Target, an ACT domain-containing protein from Streptomyces: MVDGTDSPTRLAGCCTPVPPDEVVGIVIRGGAVTVHRQECPAVARMREIGRAPVAARWRDEDGGGDTAGCRVTLVAESFGRPRLLADLTEAIATADAAIVSATVEPPSEQRVRHTYTLQLPDAAGLPALMRAMREVAGVYDVSRAQHPAATG

Starting design, a 69-residue minibinder: DRLLRKAVDIFEAIYEYVIKNEPNAGKIRMKLEVDGDYVYLYVIMRDAIIRITVSKDGVPIEMKRFPNN

Here is the predicted structure of the unmutated complex.
Amino acid sequence: MVDGTDSPTRLAGCCTPVPPDEVVGIVIRGGAVTVHRQECPAVARMREIGRAPVAARWRDEDGGGDTAGCRVTLVAESFGRPRLLADLTEAIATADAAIVSATVEPPSEQRVRHTYTLQLPDAAGLPALMRAMREVAGVYDVSRAQHPAATG
Amino acid sequence: DRLLRKAVDIFEAIYEYVIKNEPNAGKIRMKLEVDGDYVYLYVIMRDAIIRITVSKDGVPIEMKRFPNN
């Protein structure tokens, strides 16, 4: 749902932009446009070689789906402790997101990684959700997962 | 909400048991999955996956073991 070009657009797998991320387009072979977050390393590399990204922006009223939900995958990194999952799931629920799945990796040196697939009613809630998760005791990072390059 | 909370409590109890008592805890991954009126809890080991099904009332109703290969 991006604007500013006639070419087909796709969201980049490396930075997975969601509204209201600041976005730009990178024109790839064949004239298609890949939409990236403005801060994505790919965008920085493009500028370094002297190629300007194209303008892109989110459509406000594309299709009238004001409450269209989005599915997001977040990685939380934390020191391991009792009730970590319970506290994170409570923070997620308080931020009006629903858990689709959660994976808990084996701990490494008292650190754990959780990967959450979540359903939000509105992408606008993503910053508040991530902030709520970061406030859980022990959690030191919450980031959006990137798509594996080998799978679509 | 209530289903997820009860399932998470069960998950946490299993997780705490695993990390305190299993010699292979560092190789065990756990997963929770919400699917309709059920929550599935997975204990994923090198050779096996145990799935525990939690009903909408928060009660474990089934445990199955699958190979992991």

The site combines a target helix, carrying L85, A86, T89 and E90, with a strand running from I99 to V104 and the loop at P106 and P107. The binder's first helix lays L4, V8, F11 and Y15 against this surface, while R5 pairs with target E90 and E12 hydrogen-bonds to the backbone where the target helix begins. On the binder's first strand, M30, L32 and V34 form backbone hydrogen bonds with target V104, A102 and V100, respectively. All structures and effects on binding here are computed predictions, not measurements.

Step 1 mutates the binder's strand, R to V at position 29, and predicted affinity decreases. The long arginine lies against target T103, E105 and P106, whereas valine reaches only P106. Binder K27 picks up P106, but E12 and Y15 lose contacts, so the cost may extend beyond the strand.

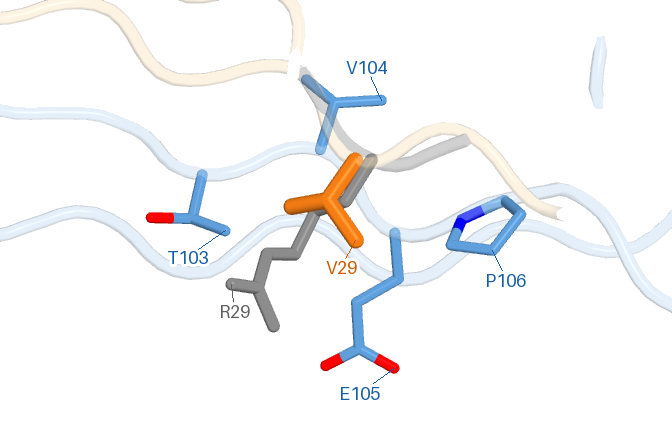
R to V at position 29, with the old side chain gray, the new one orange and target T103 to P106 blue. Dashes in these pictures mark polar contacts in a single prediction; a bond that most other predictions lack is treated as absent in the text.

Step 2 combines E to R at position 12, I to A at position 28 and L to F at position 32. The design ranks far worse and cannot be placed reliably on the target. It reverses a hydrogen-bonding charge, trims a loop residue near target P106 and enlarges a strand residue opposite A102, and any of these could contribute.

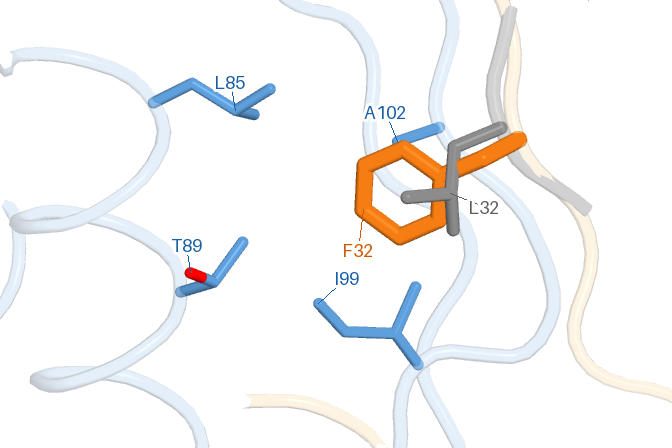
L to F at position 32, with target L85, T89, I99 and A102.

Step 3 makes Y to L at position 15, R to Y at position 29 and K to Q at position 31, for a predicted loss. Leucine gives up the tyrosine's packing on target V104, and binder F11 loses V104 too. Y29 keeps target E105 and P106 but not T103, while position 31 stays marginal. Thinner coverage of the target strand is a plausible cause.

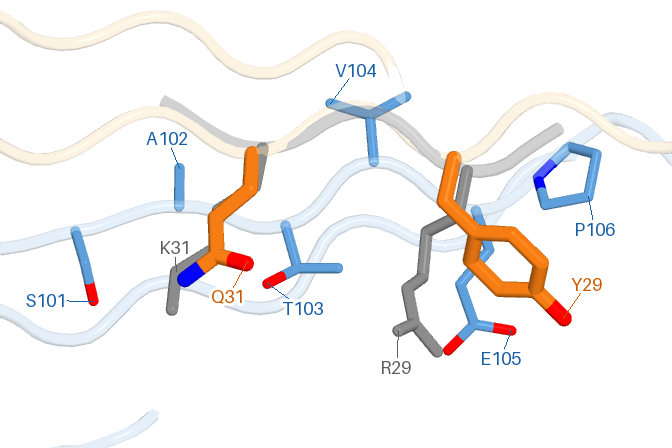
R to Y at position 29 and K to Q at position 31, along target S101 to P106.

In step 4, F to E at position 11, E to A at position 16 and L to Y at position 32 lower predicted affinity sharply. No dependable binding mode emerges. E16 only grazes target P82, but F11 covers L85 and V104, where a charge is probably unwelcome. The larger ring at position 32 may also interfere.

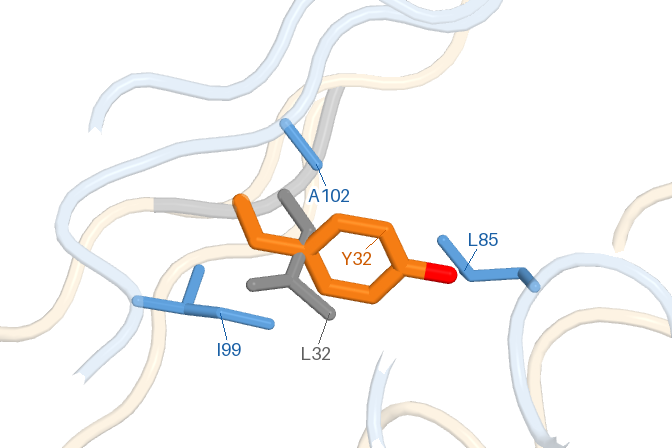
L to Y at position 32, laid onto the earlier design's pose beside target L85, I99 and A102.

Step 5, V to I at position 34, ranks worse. The backbone bond to target V100 persists, and the larger side chain adds packing on I99, so the contacts do not explain the loss.

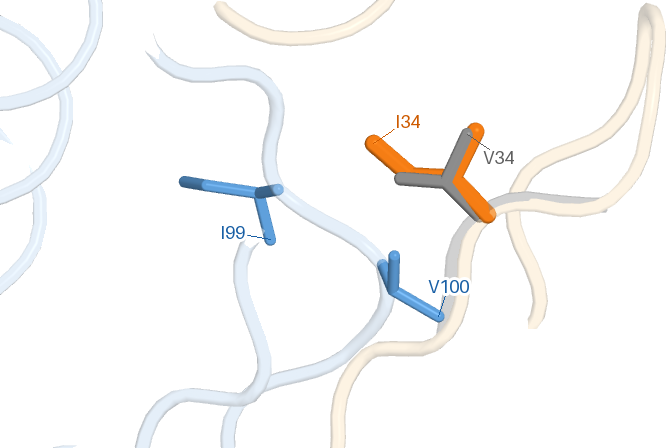
V to I at position 34, beside target I99 and V100.

Step 6 tries E to K at position 12 alone, and the predicted loss is large. Glutamate hydrogen-bonds to the backbone of target R83, L85 and A86; with lysine, the binder's placement is uncertain. The first turn of a helix exposes NH groups that suit a carboxylate, and lysine's inability to accept their hydrogen bonds likely explains the result.

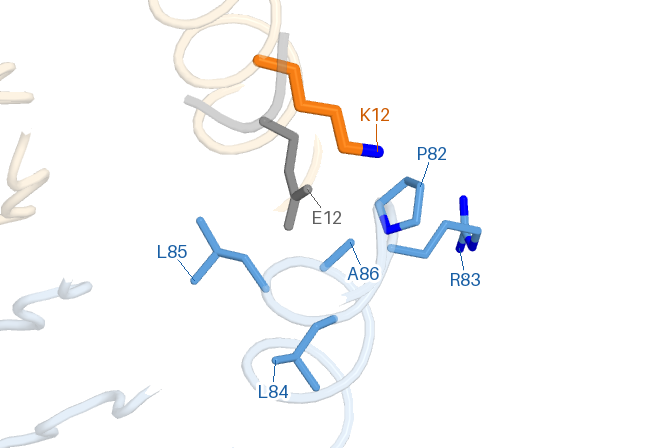
E to K at position 12, with target P82 to A86.

Step 7 brings E to Y at position 12, G to I at position 26 and I to F at position 28. Predicted affinity falls steeply, leaving no trustworthy pose. Losing the carboxylate again seems the likeliest cause, though added bulk in the binder loop near target P106 cannot be excluded.

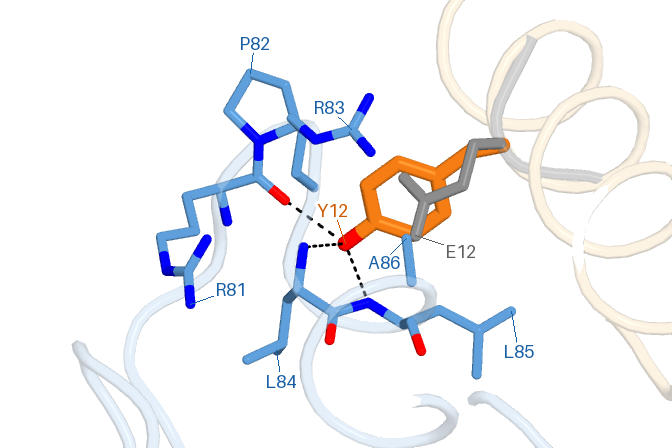
E to Y at position 12, with target R81 to A86.

Step 8 isolates E to R at position 12, which ranks far worse. Like lysine, arginine yields no reliable complex, presumably because it offers hydrogen-bond donors where the target backbone needs an acceptor. This mutation alone would be enough to account for the large loss in step 2.

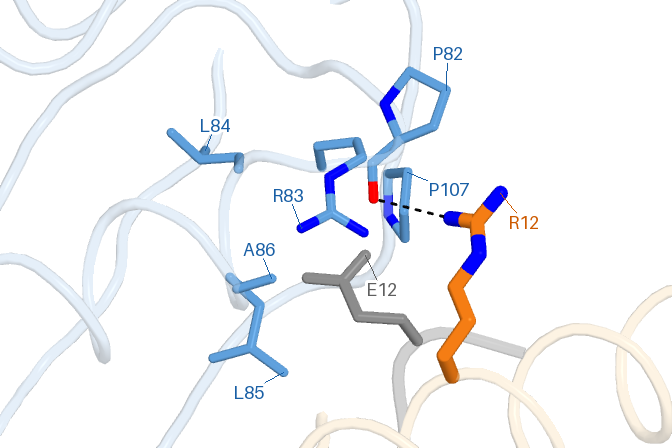
E to R at position 12, with target P82 to A86 and P107.

Step 9 joins R to E at position 5, G to A at position 26 and L to D at position 32, giving a large predicted loss. The pose is too uncertain to read. Glutamate may repel target E90, the arginine's salt-bridge partner, and aspartate may destabilize the strand pairing at target A102. Neither effect is separated from the loop mutation.

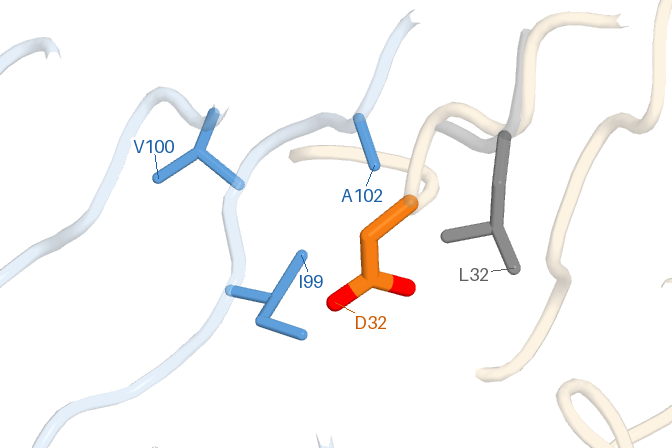
L to D at position 32, laid onto the earlier design's pose beside target I99, V100 and A102.

With G to H at position 26 in step 10, predicted affinity increases. Both residues only brush target P106, so direct contacts offer no explanation, although replacing a flexible glycine might steady the loop. This becomes the best design so far, and H26 is carried forward.

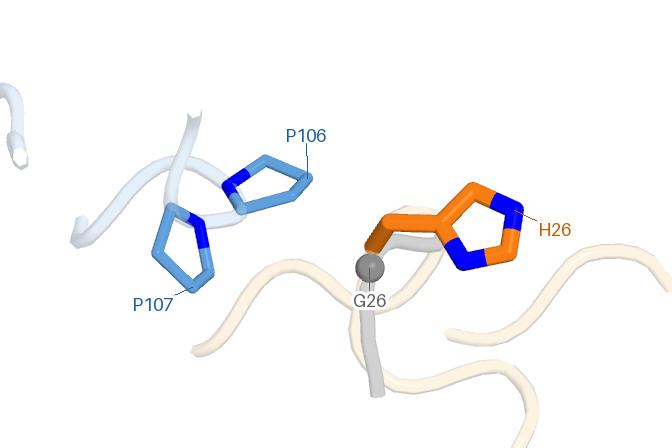
G to H at position 26, near target P106 and P107.

Step 11, E to D at position 33, ranks worse than the H26 design. Either acid makes only glancing contact with target V100 and S101, while binder E12 loses its packing on target A86. Aspartate's lower preference for strands may be responsible.

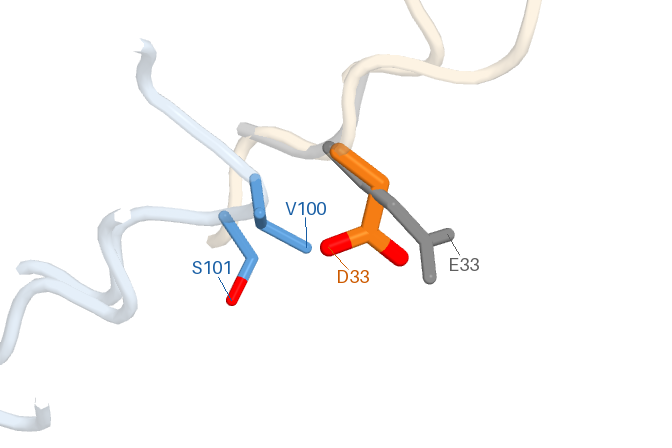
E to D at position 33, beside target V100 and S101.

Step 12 introduces I to G at position 28, M to D at position 30 and L to V at position 32. Predicted affinity decreases greatly, and the binder finds no convincing placement. M30 and L32 pair with target V104 and A102 through the backbone, but their side chains, along with I28, may help hold the strand in shape.

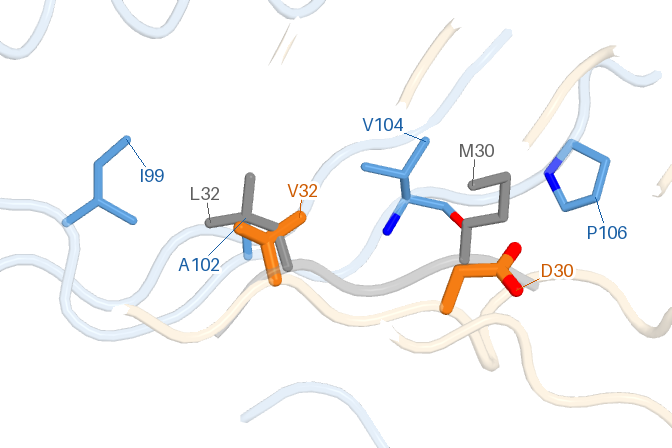
L to V at position 32 and M to D at position 30, with target I99, A102, V104 and P106.

In step 13, V to Q at position 8, Y to W at position 15 and I to V at position 28 rank far worse together. The new contacts cannot be assigned with confidence. V8 nestles against target L85, A86 and T89, where a longer polar side chain probably fits poorly. Tryptophan near target V104, or the shorter loop residue, could share the blame.

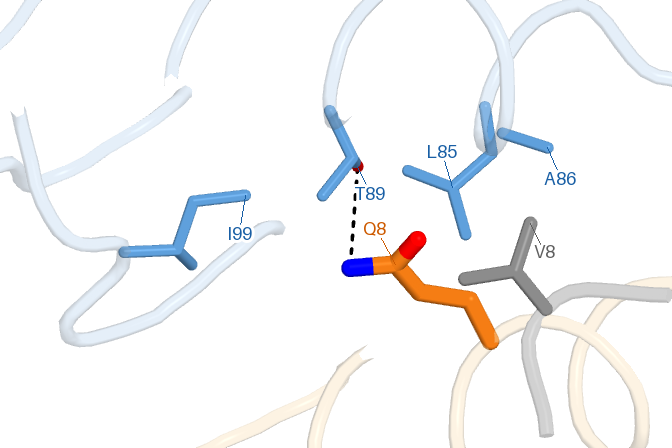
V to Q at position 8, with target L85, A86, T89 and I99.

Step 14, A to F at position 25, leaves predicted affinity about the same. Alanine skims target P106 and P107, and the ring packs against P107 without evident benefit. A25 stays.

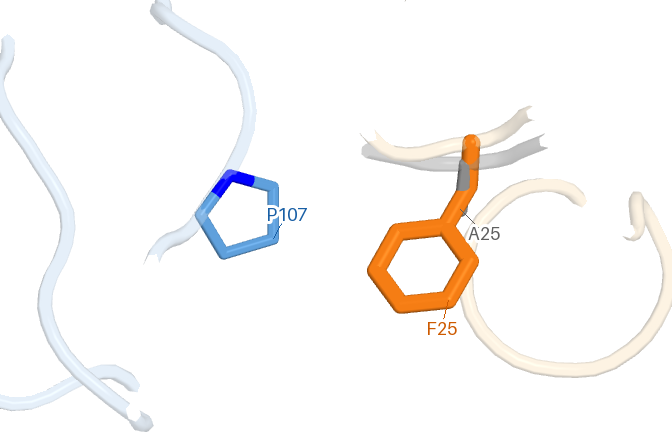
A to F at position 25, beside target P107.

Step 15 combines F to L at position 11, A to E at position 25 and K to V at position 31. The result is a predicted loss. Leucine loses target V104 and scarcely reaches L85, E25 has no stable partner, and binder E12 loses its bonds to the backbone of target L84 and L85. These losses appear to outweigh new packing by V31 on target T103 and M30 on target V104.

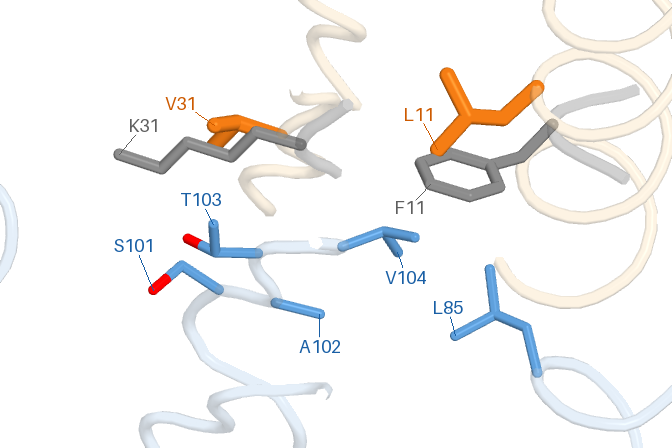
K to V at position 31 and F to L at position 11, with target L85 and S101 to V104.

Step 16 combines R to F at position 5, I to L at position 19 and R to V at position 29, and it ranks better. R5, by now only loosely touching target E90, gives way to a ring that rests on T89 and E90. Binder L4 also gains T89, and L19 packs against target P107, which isoleucine hardly reaches. V29 gives up packing and a salt bridge with target E105. Since that mutation alone ranks worse in step 1, the gain probably comes from one or both helix mutations. All three enter the best design so far.

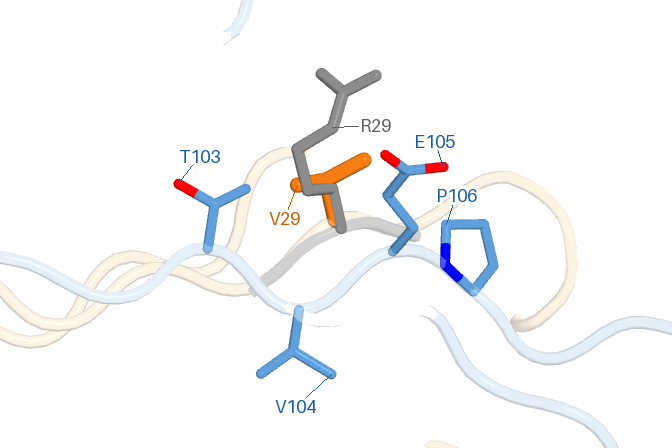
R to V at position 29, with target T103 to P106.

Step 17, D to E at position 9, ranks about level. The aspartate's salt bridge to target R83 disappears with nothing in its place, suggesting that this pair contributes little. D9 is retained.

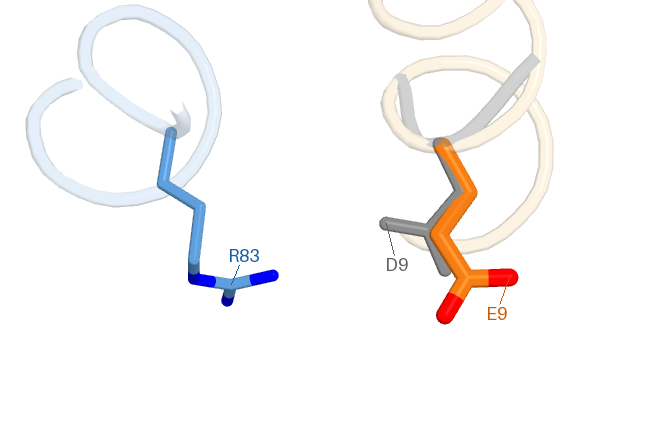
D to E at position 9, near target R83.

Step 18 makes L to Q at position 3, A to K at position 25 and K to P at position 56, with predicted affinity essentially unchanged. Positions 3 and 56 have no lasting target contact before or after, and position 25 still just grazes target P106. Binder V29 gains packing on P106, but none of the mutations is kept.

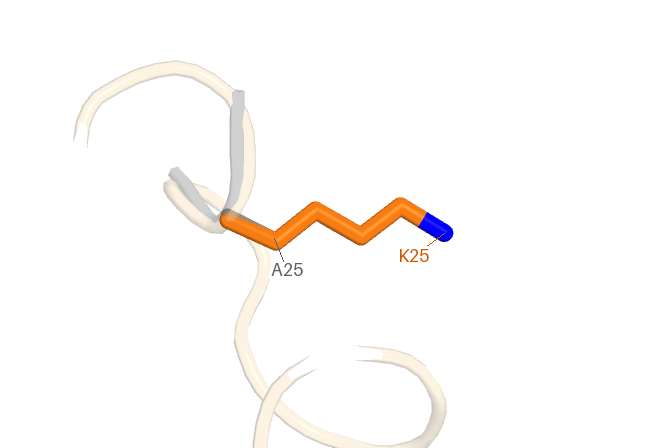
A to K at position 25, with no target residue close enough to draw.

The best design overall comes from step 16 and ranks better than the start, carrying F5, L19, H26 and V29: DRLLFKAVDIFEAIYEYVLKNEPNAHKIVMKLEVDGDYVYLYVIMRDAIIRITVSKDGVPIEMKRFPNN

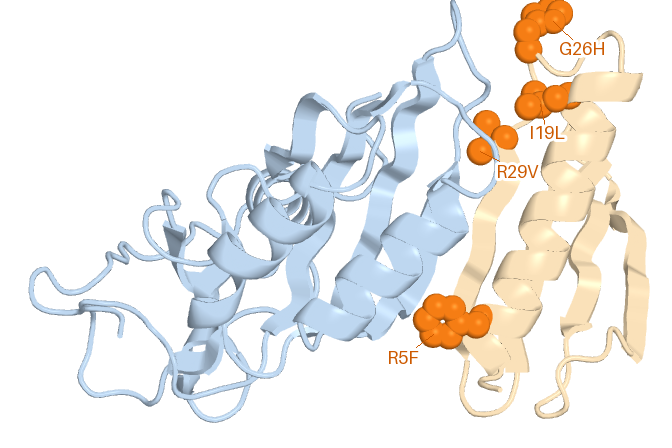
The whole final complex, with the target pale blue, the binder pale orange and side chains that differ from the start as orange spheres.

Against this target, the predictions most clearly favor glutamate at binder position 12, accepting hydrogen bonds from the start of the target helix. Around it they favor a nonpolar helix face: L4 on target T89 and I99, a compact V8 against L85, A86 and T89, and aromatic F11 and Y15 over V104. F5 on target T89 and E90 and L19 on target P107 extend that face. Support for these packing residues comes from modelled contacts and combined mutations, so their individual worth is less certain.

The predictions also favor keeping M30, L32 and V34 paired with the target strand, with glutamate over aspartate at position 33 and histidine over glycine at position 26. They argue against a positive charge at position 12, isoleucine at 34 and, more tentatively, polar or acidic residues at 8, 11, 30 and 32. Extra packing at position 25 and the salt bridge at position 9 make little difference to predicted affinity.